# Fitting a nanobody to the strands and loops of a DUF1893 protein

The site on this DUF1893 domain-containing protein from Bacillota posed a mixed chemical problem. Its strands offered aromatic rings and backbone hydrogen-bonding groups, beside a polar loop and charged helical residues. A binder had to cover the greasy parts without stranding polar groups away from water.

Target sequence: MKDLELAKESLIQRDLTIAIAKEDKIIFTSTDKGIKPIYTAVLELKEDLRGASIADRVIGRAAAILCKYAGIRKLYTKLISDEAIKILENGSISFFYDESSPYIKNRDKTDMCPVEKLSQEVESPEELIQKISEFLDRMKQRA

Starting nanobody (VHH): EVQLVESGGGLVQAGGSLRLSCVASGIISSTNQLAWYRQPPGNERDWVATIKGDRTSYADSVKGRFTVSRDNAKNTLYLQMNSLEPEDTATYYCWDFNASIWGQGTLVTVSS

The two are predicted to dock like this:
């Protein structure tokens, strides 16, 4: 439980969007929004995420699938979607959250988050990773 | 100050059942997130189950055999453990996430 508390405290006190802790150390942080931080952590840290604790401001279905794939053991979030709860509620991750919502909205709060939408049609983490990669590449080209 | 006290542990044969209780000394909000963890001998604490309001979640290793519940009027968290196996041998702890407090633990020993 020390790692989850460390991650949660870092998230709050450093005003991060994500903090990941393992073996009494912070191993990843970001202030970037959206799916990119957890996606980056999964690809870069790989096996180092196994057994880690994560604190994240918002967990939707895609992020929940990535957490299971990475072998995360403990999770805290300020806001979780109902679909993310369905992914996590029968597994090996202990998870805690402040608020829940039927789905994660986009930044304008006018529609469902694009990654939340894309995740609804995907069951395998490998396919999800590929689709997130394609999504992020499209965002770079439009910037 | 809120304290958590587990009880109901003991020795049981494989295939048997036990019901654990975790009683809080003060008022716990019905919205608090409460969990059971267990620590097998020589190992780290492993998550077992969590309850928040009406929602429950379980580790794969106990799903279908264990049931977490709460009685808000009694400030008590329960863990019903059925079809116990020797691998379930551990000290069982309750945890209040919102208060960041552990109970003292109750030992469950499952003999073959």
């Amino acid at each position: 439980m020390k790692d989850l508390e460390l991650a949660k405290e870092s998230l709050i006190q450093r005003d991060l969007t994500i903090a990941i802790a393992k073996e009494d150390k912070i191993i990843f942080t970001s202030t970037d929004k959206g799916i990119k931080p957890i996606y980056t952590a999964v690809l870069e840290l790989k096996e180092d995420l196994r057994g880690a604790s994560i604190a994240d401001r918002v967990i939707g279905r895609a992020a929940a699938i990535l957490c299971k794939y990475a072998g995360i053991r403990k999770l805290y979030t300020k806001l979780i979607s109902d679909e993310a709860i369905k992914i996590l509620e029968n597994g090996s991750i202990s998870f805690f959250y402040d608020e829940s919502s039927p789905y994660i909205k986009n930044r304008d709060k006018t529609d469902m988050c694009p990654v939340e939408k894309l995740s609804q049609e995907v069951e395998s983490p490998e396919e999800l990773i590929q689709k997130i990669s394609e999504f992020l590449d499209r965002m770079k080209q439009r910037a | 100050e809120v304290q958590l006290v587990e009880s109901g542990g003991g020795l049981v044969q494989a295939g048997g059942s036990l019901r654990l209780s975790c009683v809080a000394s003060g008022i716990i909000s019905s919205t608090n997130q409460l969990a059971w963890y267990r620590q097998p001998p020589g190992n780290e604490r492993d998550w077992v189950a969590t309850i928040k309001g009406d929602r429950t979640s379980y580790a794969d290793s106990v799903k279908g055999r264990f049931t977490v519940s709460r009685d808000n009027a009694k400030n008590t968290l329960y863990l019903q453990m059925n079809s116990l196996e020797p691998e379930d041998t551990a000290t069982y702890y309750c945890w209040d996430f919102n208060a960041s407090i552990w109970g003292q633990g109750t030992l469950v020993t499952v003999s073959s």

All structures and effects here were computed, and none was confirmed by experiment. Residues were numbered sequentially along each chain, not by an antibody scheme. Each variant was built on, and compared with, the best design so far, called the template.

## 1. Ala59→His

Binder Ala59, in CDR2, only grazed target Gly91. With histidine in place, the nanobody was predicted to bind better, and this variant became the template.

His59 packed against target Ser92, suggesting that the ring reached surface that a methyl group could not. Elsewhere, binder Thr50 gained contact with target Phe96, while binder Asp60 lost a hydrogen bond to the Gly91 backbone.

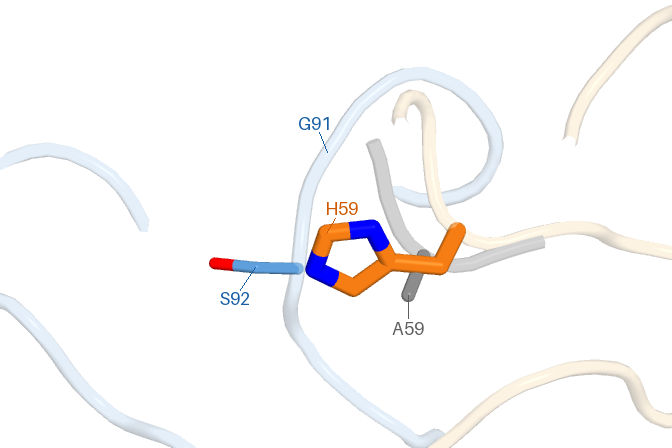
Ala59→His beside target Gly91 and Ser92, with the old side chain gray, the new one orange and target residues blue. Throughout, dashed lines are the polar contacts of just the one model drawn; the text goes by what most predictions agree on, which may be fewer bonds.

## 2. Arg55→His

Binder Arg55, in CDR2, formed a salt bridge with target Asp82 and lay against Ile85. The variant showed a loss in computed affinity and was set aside.

His55 touched target Ile85 and Phe95 and hydrogen-bonded to Glu89, while binder Tyr58 and Asp60 gained bonds to the target backbone. These additions apparently did not repay the lost charge pair.

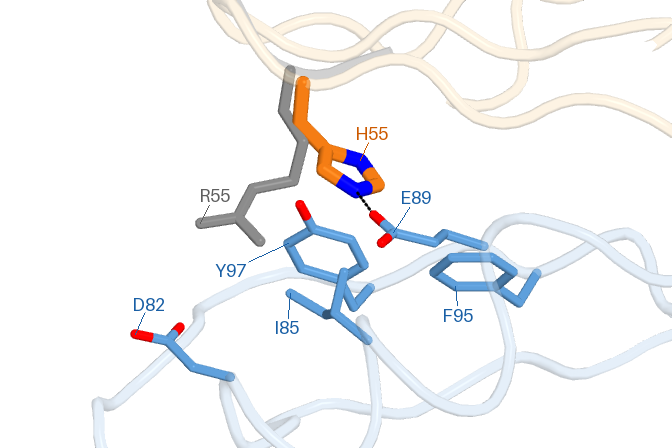
Arg55→His with target Asp82, Ile85, Glu89, Phe95 and Tyr97.

## 3. Ser57→Glu

Binder Ser57, also in CDR2, rested against target Glu89 and Phe95. In the prediction, the glutamate variant looked like a far worse binder than the template.

No reliable arrangement of the complex emerged. Repulsion from target Glu89 was a plausible cause, though no contacts were available to confirm it.

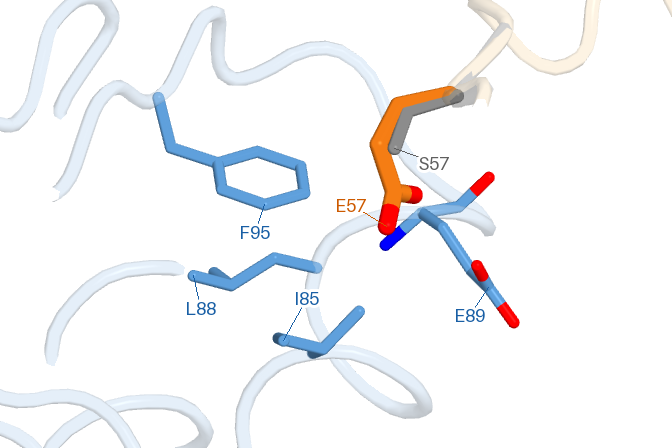
Ser57→Glu laid onto the template's pose, with target Ile85, Leu88, Glu89 and Phe95.

## 4. Phe97→Ser

In CDR3, binder Phe97 nestled against target Lys8, Tyr76 and Phe96. With serine there, predicted affinity worsened sharply.

The variant could not be placed on the target with confidence. A small hydroxyl side chain probably could not replace the broad surface that a ring offered two aromatic neighbors.

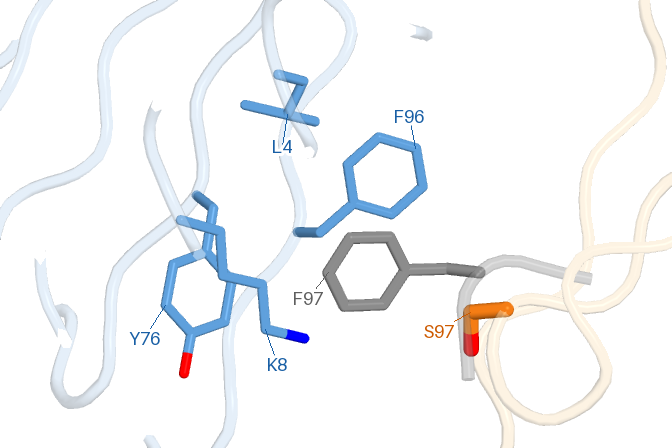
Phe97→Ser with target Leu4, Lys8, Tyr76 and Phe96.

## 5. Phe97→Asn

The same binder ring, touching target Lys8, Tyr76 and Phe96, was next exchanged for an amide. With asparagine in place, the nanobody was expected to bind far worse.

Asn97 kept only the Phe96 contact, and binder Thr50 lost its own contact with that ring. Although binder Asp60 regained its bond to target Gly91, the reduced packing likely mattered more.

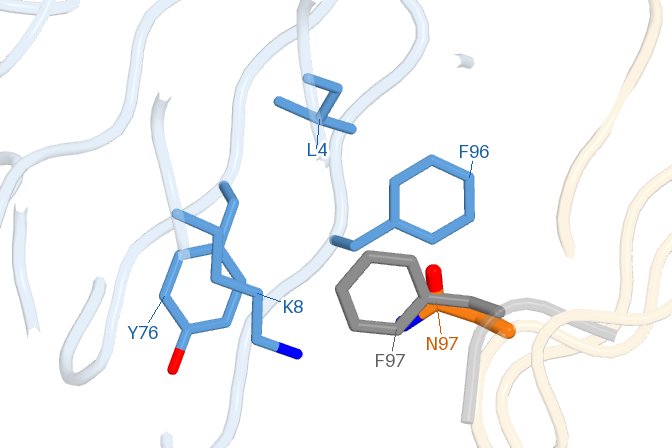
Phe97→Asn with target Leu4, Lys8, Tyr76 and Phe96.

## 6. His59→Gln

The template's His59 leaned on Ser92 in the target's loop. The glutamine variant registered a large loss in modelled affinity.

Gln59 still packed against Ser92, and binder Asp60 recovered its bond to target Gly91, so the contacts did not explain the drop. A rigid ring may have suited this spot better than a flexible amide.

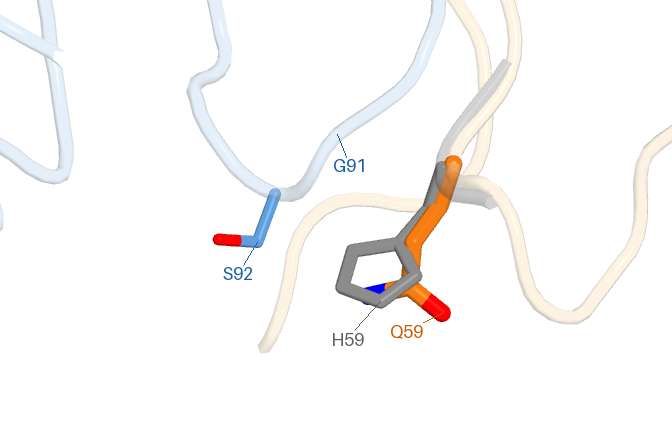
His59→Gln beside target Gly91 and Ser92.

## 7. Ala35→Val

Binder Ala35, in CDR1, touched target Phe96. The valine variant came out as a much poorer predicted binder than the template.

Val35 still met Phe96, but binder Thr50 no longer did. The two extra methyl groups may have crowded a close fit, a risk even when hydrophobic side chains face each other.

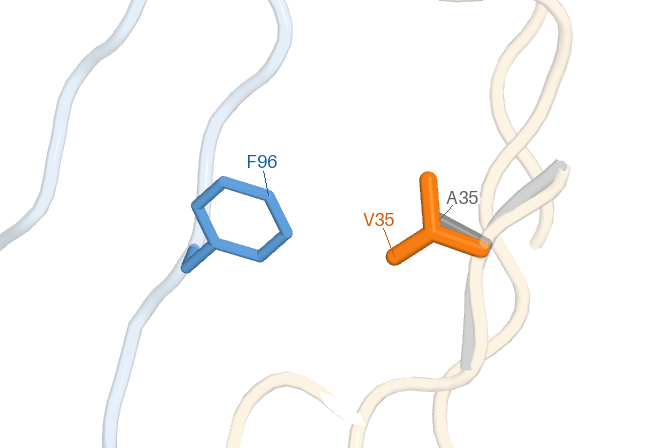
Ala35→Val beside target Phe96.

## 8. Leu34→Arg

Binder Leu34, in CDR1, made no consistent contact with the target. With arginine there, computed affinity fell.

Arg34 made none either, leaving no direct explanation. This position usually points into a nanobody's core, where a charge could have disturbed the support for binder Gln33 and Ala35.

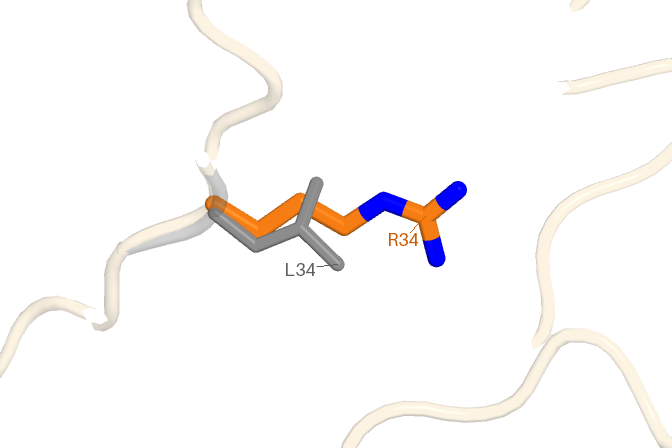
Leu34→Arg, with no target residue near enough to be drawn.

## 9. Phe97→Trp

This replacement enlarged the binder ring that met target Lys8, Tyr76 and Phe96. With tryptophan in place, the nanobody was predicted to bind about as well, and the template kept phenylalanine.

Trp97 retained those partners and added target Leu4. Binder Tyr58 and Asp60 gained bonds to the target backbone, but binder Ala35 and Thr50 lost touch with Phe96. The gains and losses seemed to cancel.

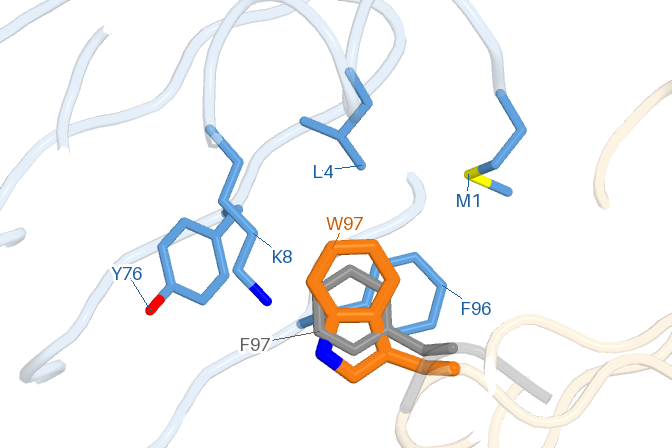
Phe97→Trp with target Met1, Leu4, Lys8, Tyr76 and Phe96.

## 10. Phe97→Met

Methionine took the place of binder Phe97 and its packing against target Lys8, Tyr76 and Phe96. The result was a steep loss in predicted affinity.

No dependable binding geometry was found. Taken with serine, asparagine and tryptophan, this suggested that the position needed a flat aromatic face and that hydrophobicity alone was insufficient.

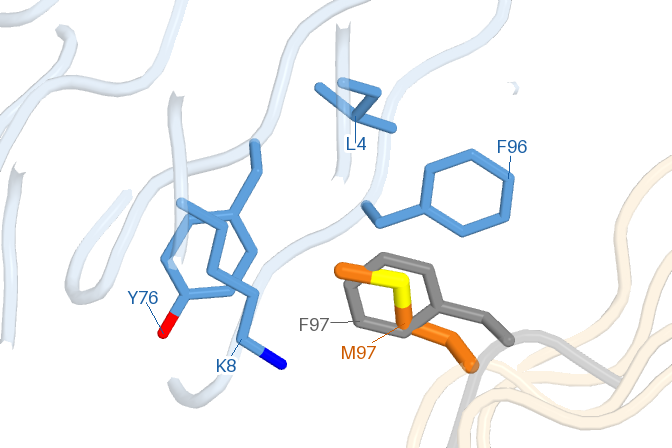
Phe97→Met with target Leu4, Lys8, Tyr76 and Phe96.

## 11. Ser100→Asn

Binder Ser100, in CDR3, hydrogen-bonded to Glu5 on a target helix. As modelled, the asparagine variant looked like a weaker binder than the template.

Asn100 also bonded to Glu5, so the contacts left the decline unexplained. Perhaps the shorter hydroxyl made that bond with better geometry.

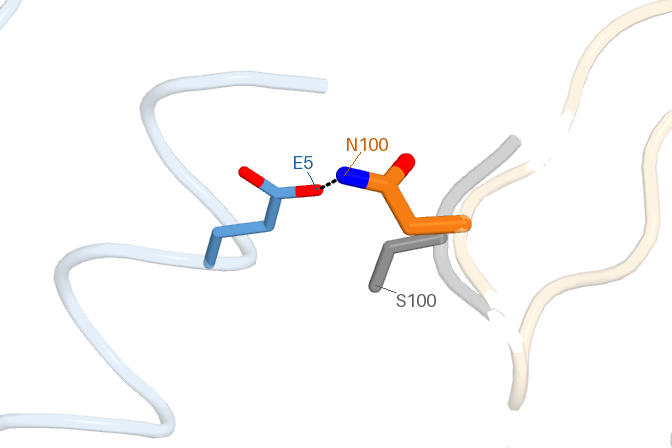
Ser100→Asn beside target Glu5.

## 12. His59→Thr

Binder His59, packed against target Ser92, gave way to a short, branched side chain. Expected affinity for the target worsened.

Thr59 only brushed target Gly91 and Ser92, though binder Asp60 regained its Gly91 bond. Like alanine, threonine probably lacked reach. Since glutamine reached Ser92 and still fared badly, histidine's shape seemed to matter too.

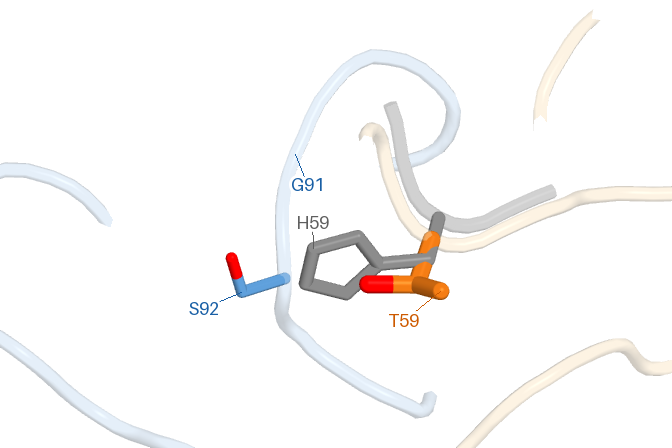
His59→Thr beside target Gly91 and Ser92.

## 13. Ser100→Asp

Aspartate replaced binder Ser100, the hydrogen-bond partner of target Glu5. With this change, the nanobody was predicted to bind far worse.

The bond disappeared, and Asp100 put a negative charge close to Glu5. Serine and asparagine can donate a hydrogen bond, whereas ionized aspartate cannot. That difference, plus repulsion, likely explained why this loss exceeded asparagine's.

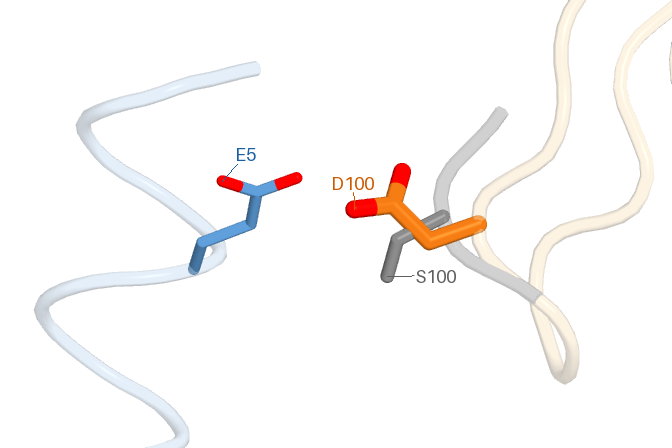
Ser100→Asp beside target Glu5.

## 14. Trp95→Ala

Binder Trp95, in CDR3, lay against target Met1 and Phe96. The alanine variant showed a large drop in computed affinity.

Its position on the target became uncertain. Removing the indole probably left a gap between hydrophobic partners, and it may also have loosened CDR3.

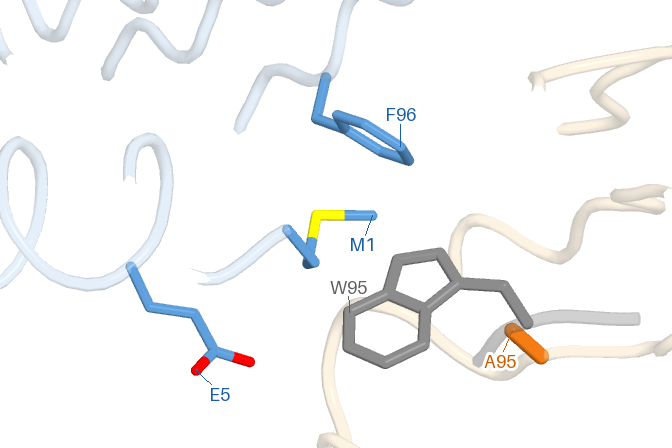
Trp95→Ala with target Met1, Glu5 and Phe96.

## 15. Arg55→Leu

Binder Arg55 still paired with target Asp82 and touched Ile85. The leucine variant looked far weaker than the template in predicted binding.

Leu55 packed against target Ile85 and Tyr97 but could form no salt bridge. As with histidine, added contact seemed a poor trade for the charge pair in this template.

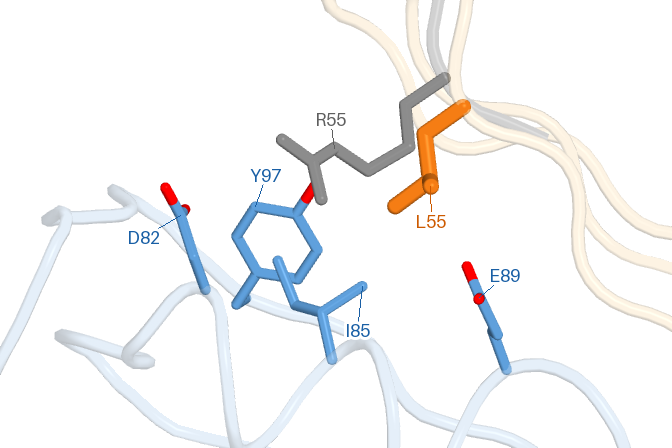
Arg55→Leu with target Asp82, Ile85, Glu89 and Tyr97.

## 16. Gln33→Phe

Binder Gln33, in CDR1, touched target Phe96 and hydrogen-bonded to the backbone of target Tyr97. With phenylalanine there, modelled affinity fell steeply.

No trustworthy complex resulted. A phenyl ring could not supply the amide's hydrogen bond, and its bulk may have obstructed the approach to the strand.

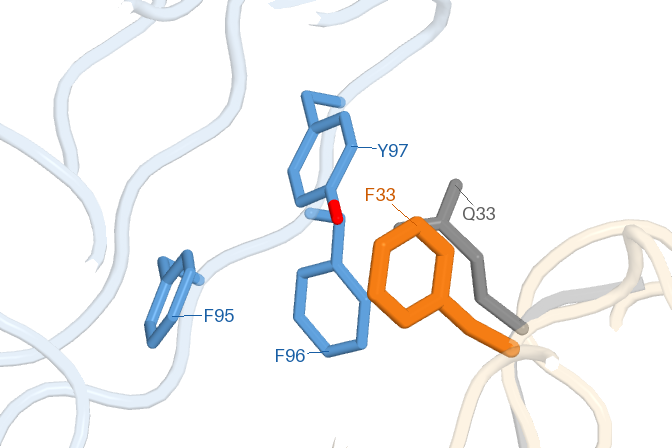
Gln33→Phe with target Phe95, Phe96 and Tyr97.

## 17. Ser57→Tyr

Binder Ser57, lying against target Glu89 and Phe95, was exchanged for a much larger residue. With tyrosine in place, the nanobody was predicted to bind better, and this variant became the template.

Tyr57 packed against target Ile85, Phe95 and Tyr97 and hydrogen-bonded to Tyr97. Binder Arg55 lost both its salt bridge to target Asp82 and its Ile85 contact. A neutral ring with a polar tip apparently covered this patch well enough to outweigh those losses.

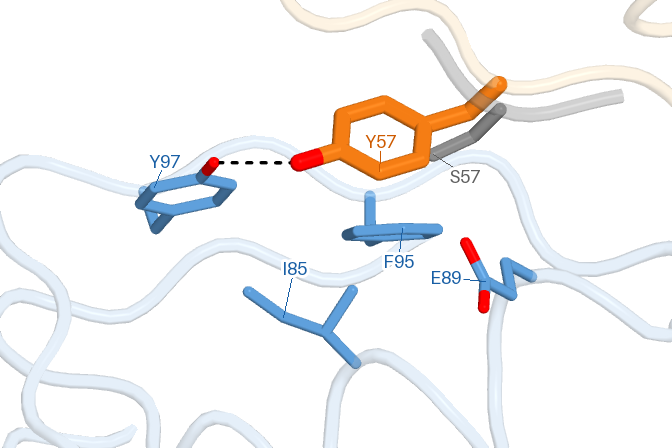
Ser57→Tyr with target Ile85, Glu89, Phe95 and Tyr97.

## 18. Lys52→Trp

Binder Lys52, in CDR2, rested on target Tyr97. Against the new template, the tryptophan variant showed a large loss in predicted affinity and was not kept.

Trp52 touched target Tyr97 and Asp98, while binder Thr50 lost contact with target Phe96. The bulky ring may have disrupted nearby packing, and removing a positive charge near Asp98 may have added to the cost.

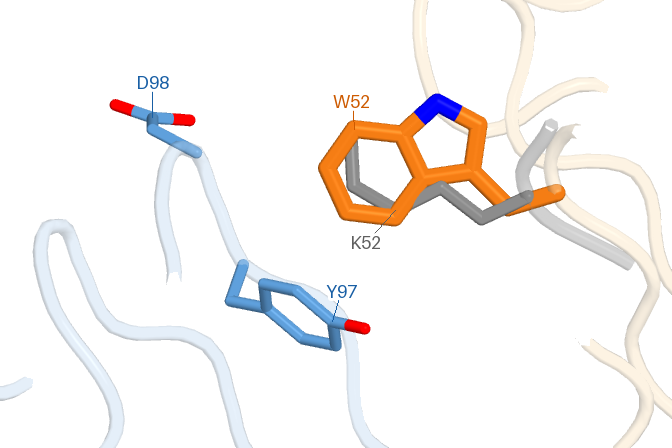
Lys52→Trp beside target Tyr97 and Asp98.

## What the target wanted from a binder

The best design carried Ala59→His + Ser57→Tyr. It was predicted to bind far better than the starting nanobody, although its interface was modelled with only moderate confidence.

Final sequence: EVQLVESGGGLVQAGGSLRLSCVASGIISSTNQLAWYRQPPGNERDWVATIKGDRTYYHDSVKGRFTVSRDNAKNTLYLQMNSLEPEDTATYYCWDFNASIWGQGTLVTVSS

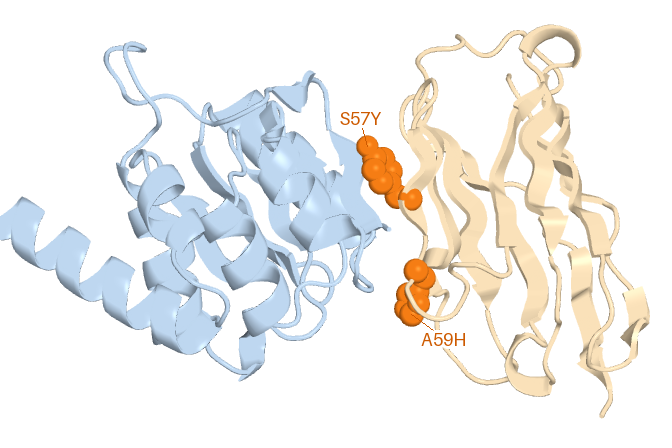
The final complex, with the target pale blue, the binder pale orange and the side chains changed from the start as orange spheres.

The predictions favored a close enclosure of target Phe96, with binder Trp95, an aromatic ring at 97, a small Ala35, and Gln33 bonding to the adjacent backbone. Around it, they favored binder tyrosine at 57 over target Ile85, Phe95 and Tyr97, histidine at 59 against target Ser92, and serine at 100 facing target Glu5. Lysine was preferred at binder position 52, and arginine at 55, though the latter was tested only while its salt bridge existed.

The binder's framework also took part, with Tyr37 and Trp102 on target Met1, and Trp47, Asp60 and Lys63 along the target's loop, but these positions were never varied.

The predictions disfavored acidic side chains near target Glu5 or Glu89, loss of the rings at binder positions 95 and 97, extra bulk at 33, 35 and 52, and arginine at 34. Added contacts alone were a poor guide, because what a replacement displaced appeared to matter as much as what it reached.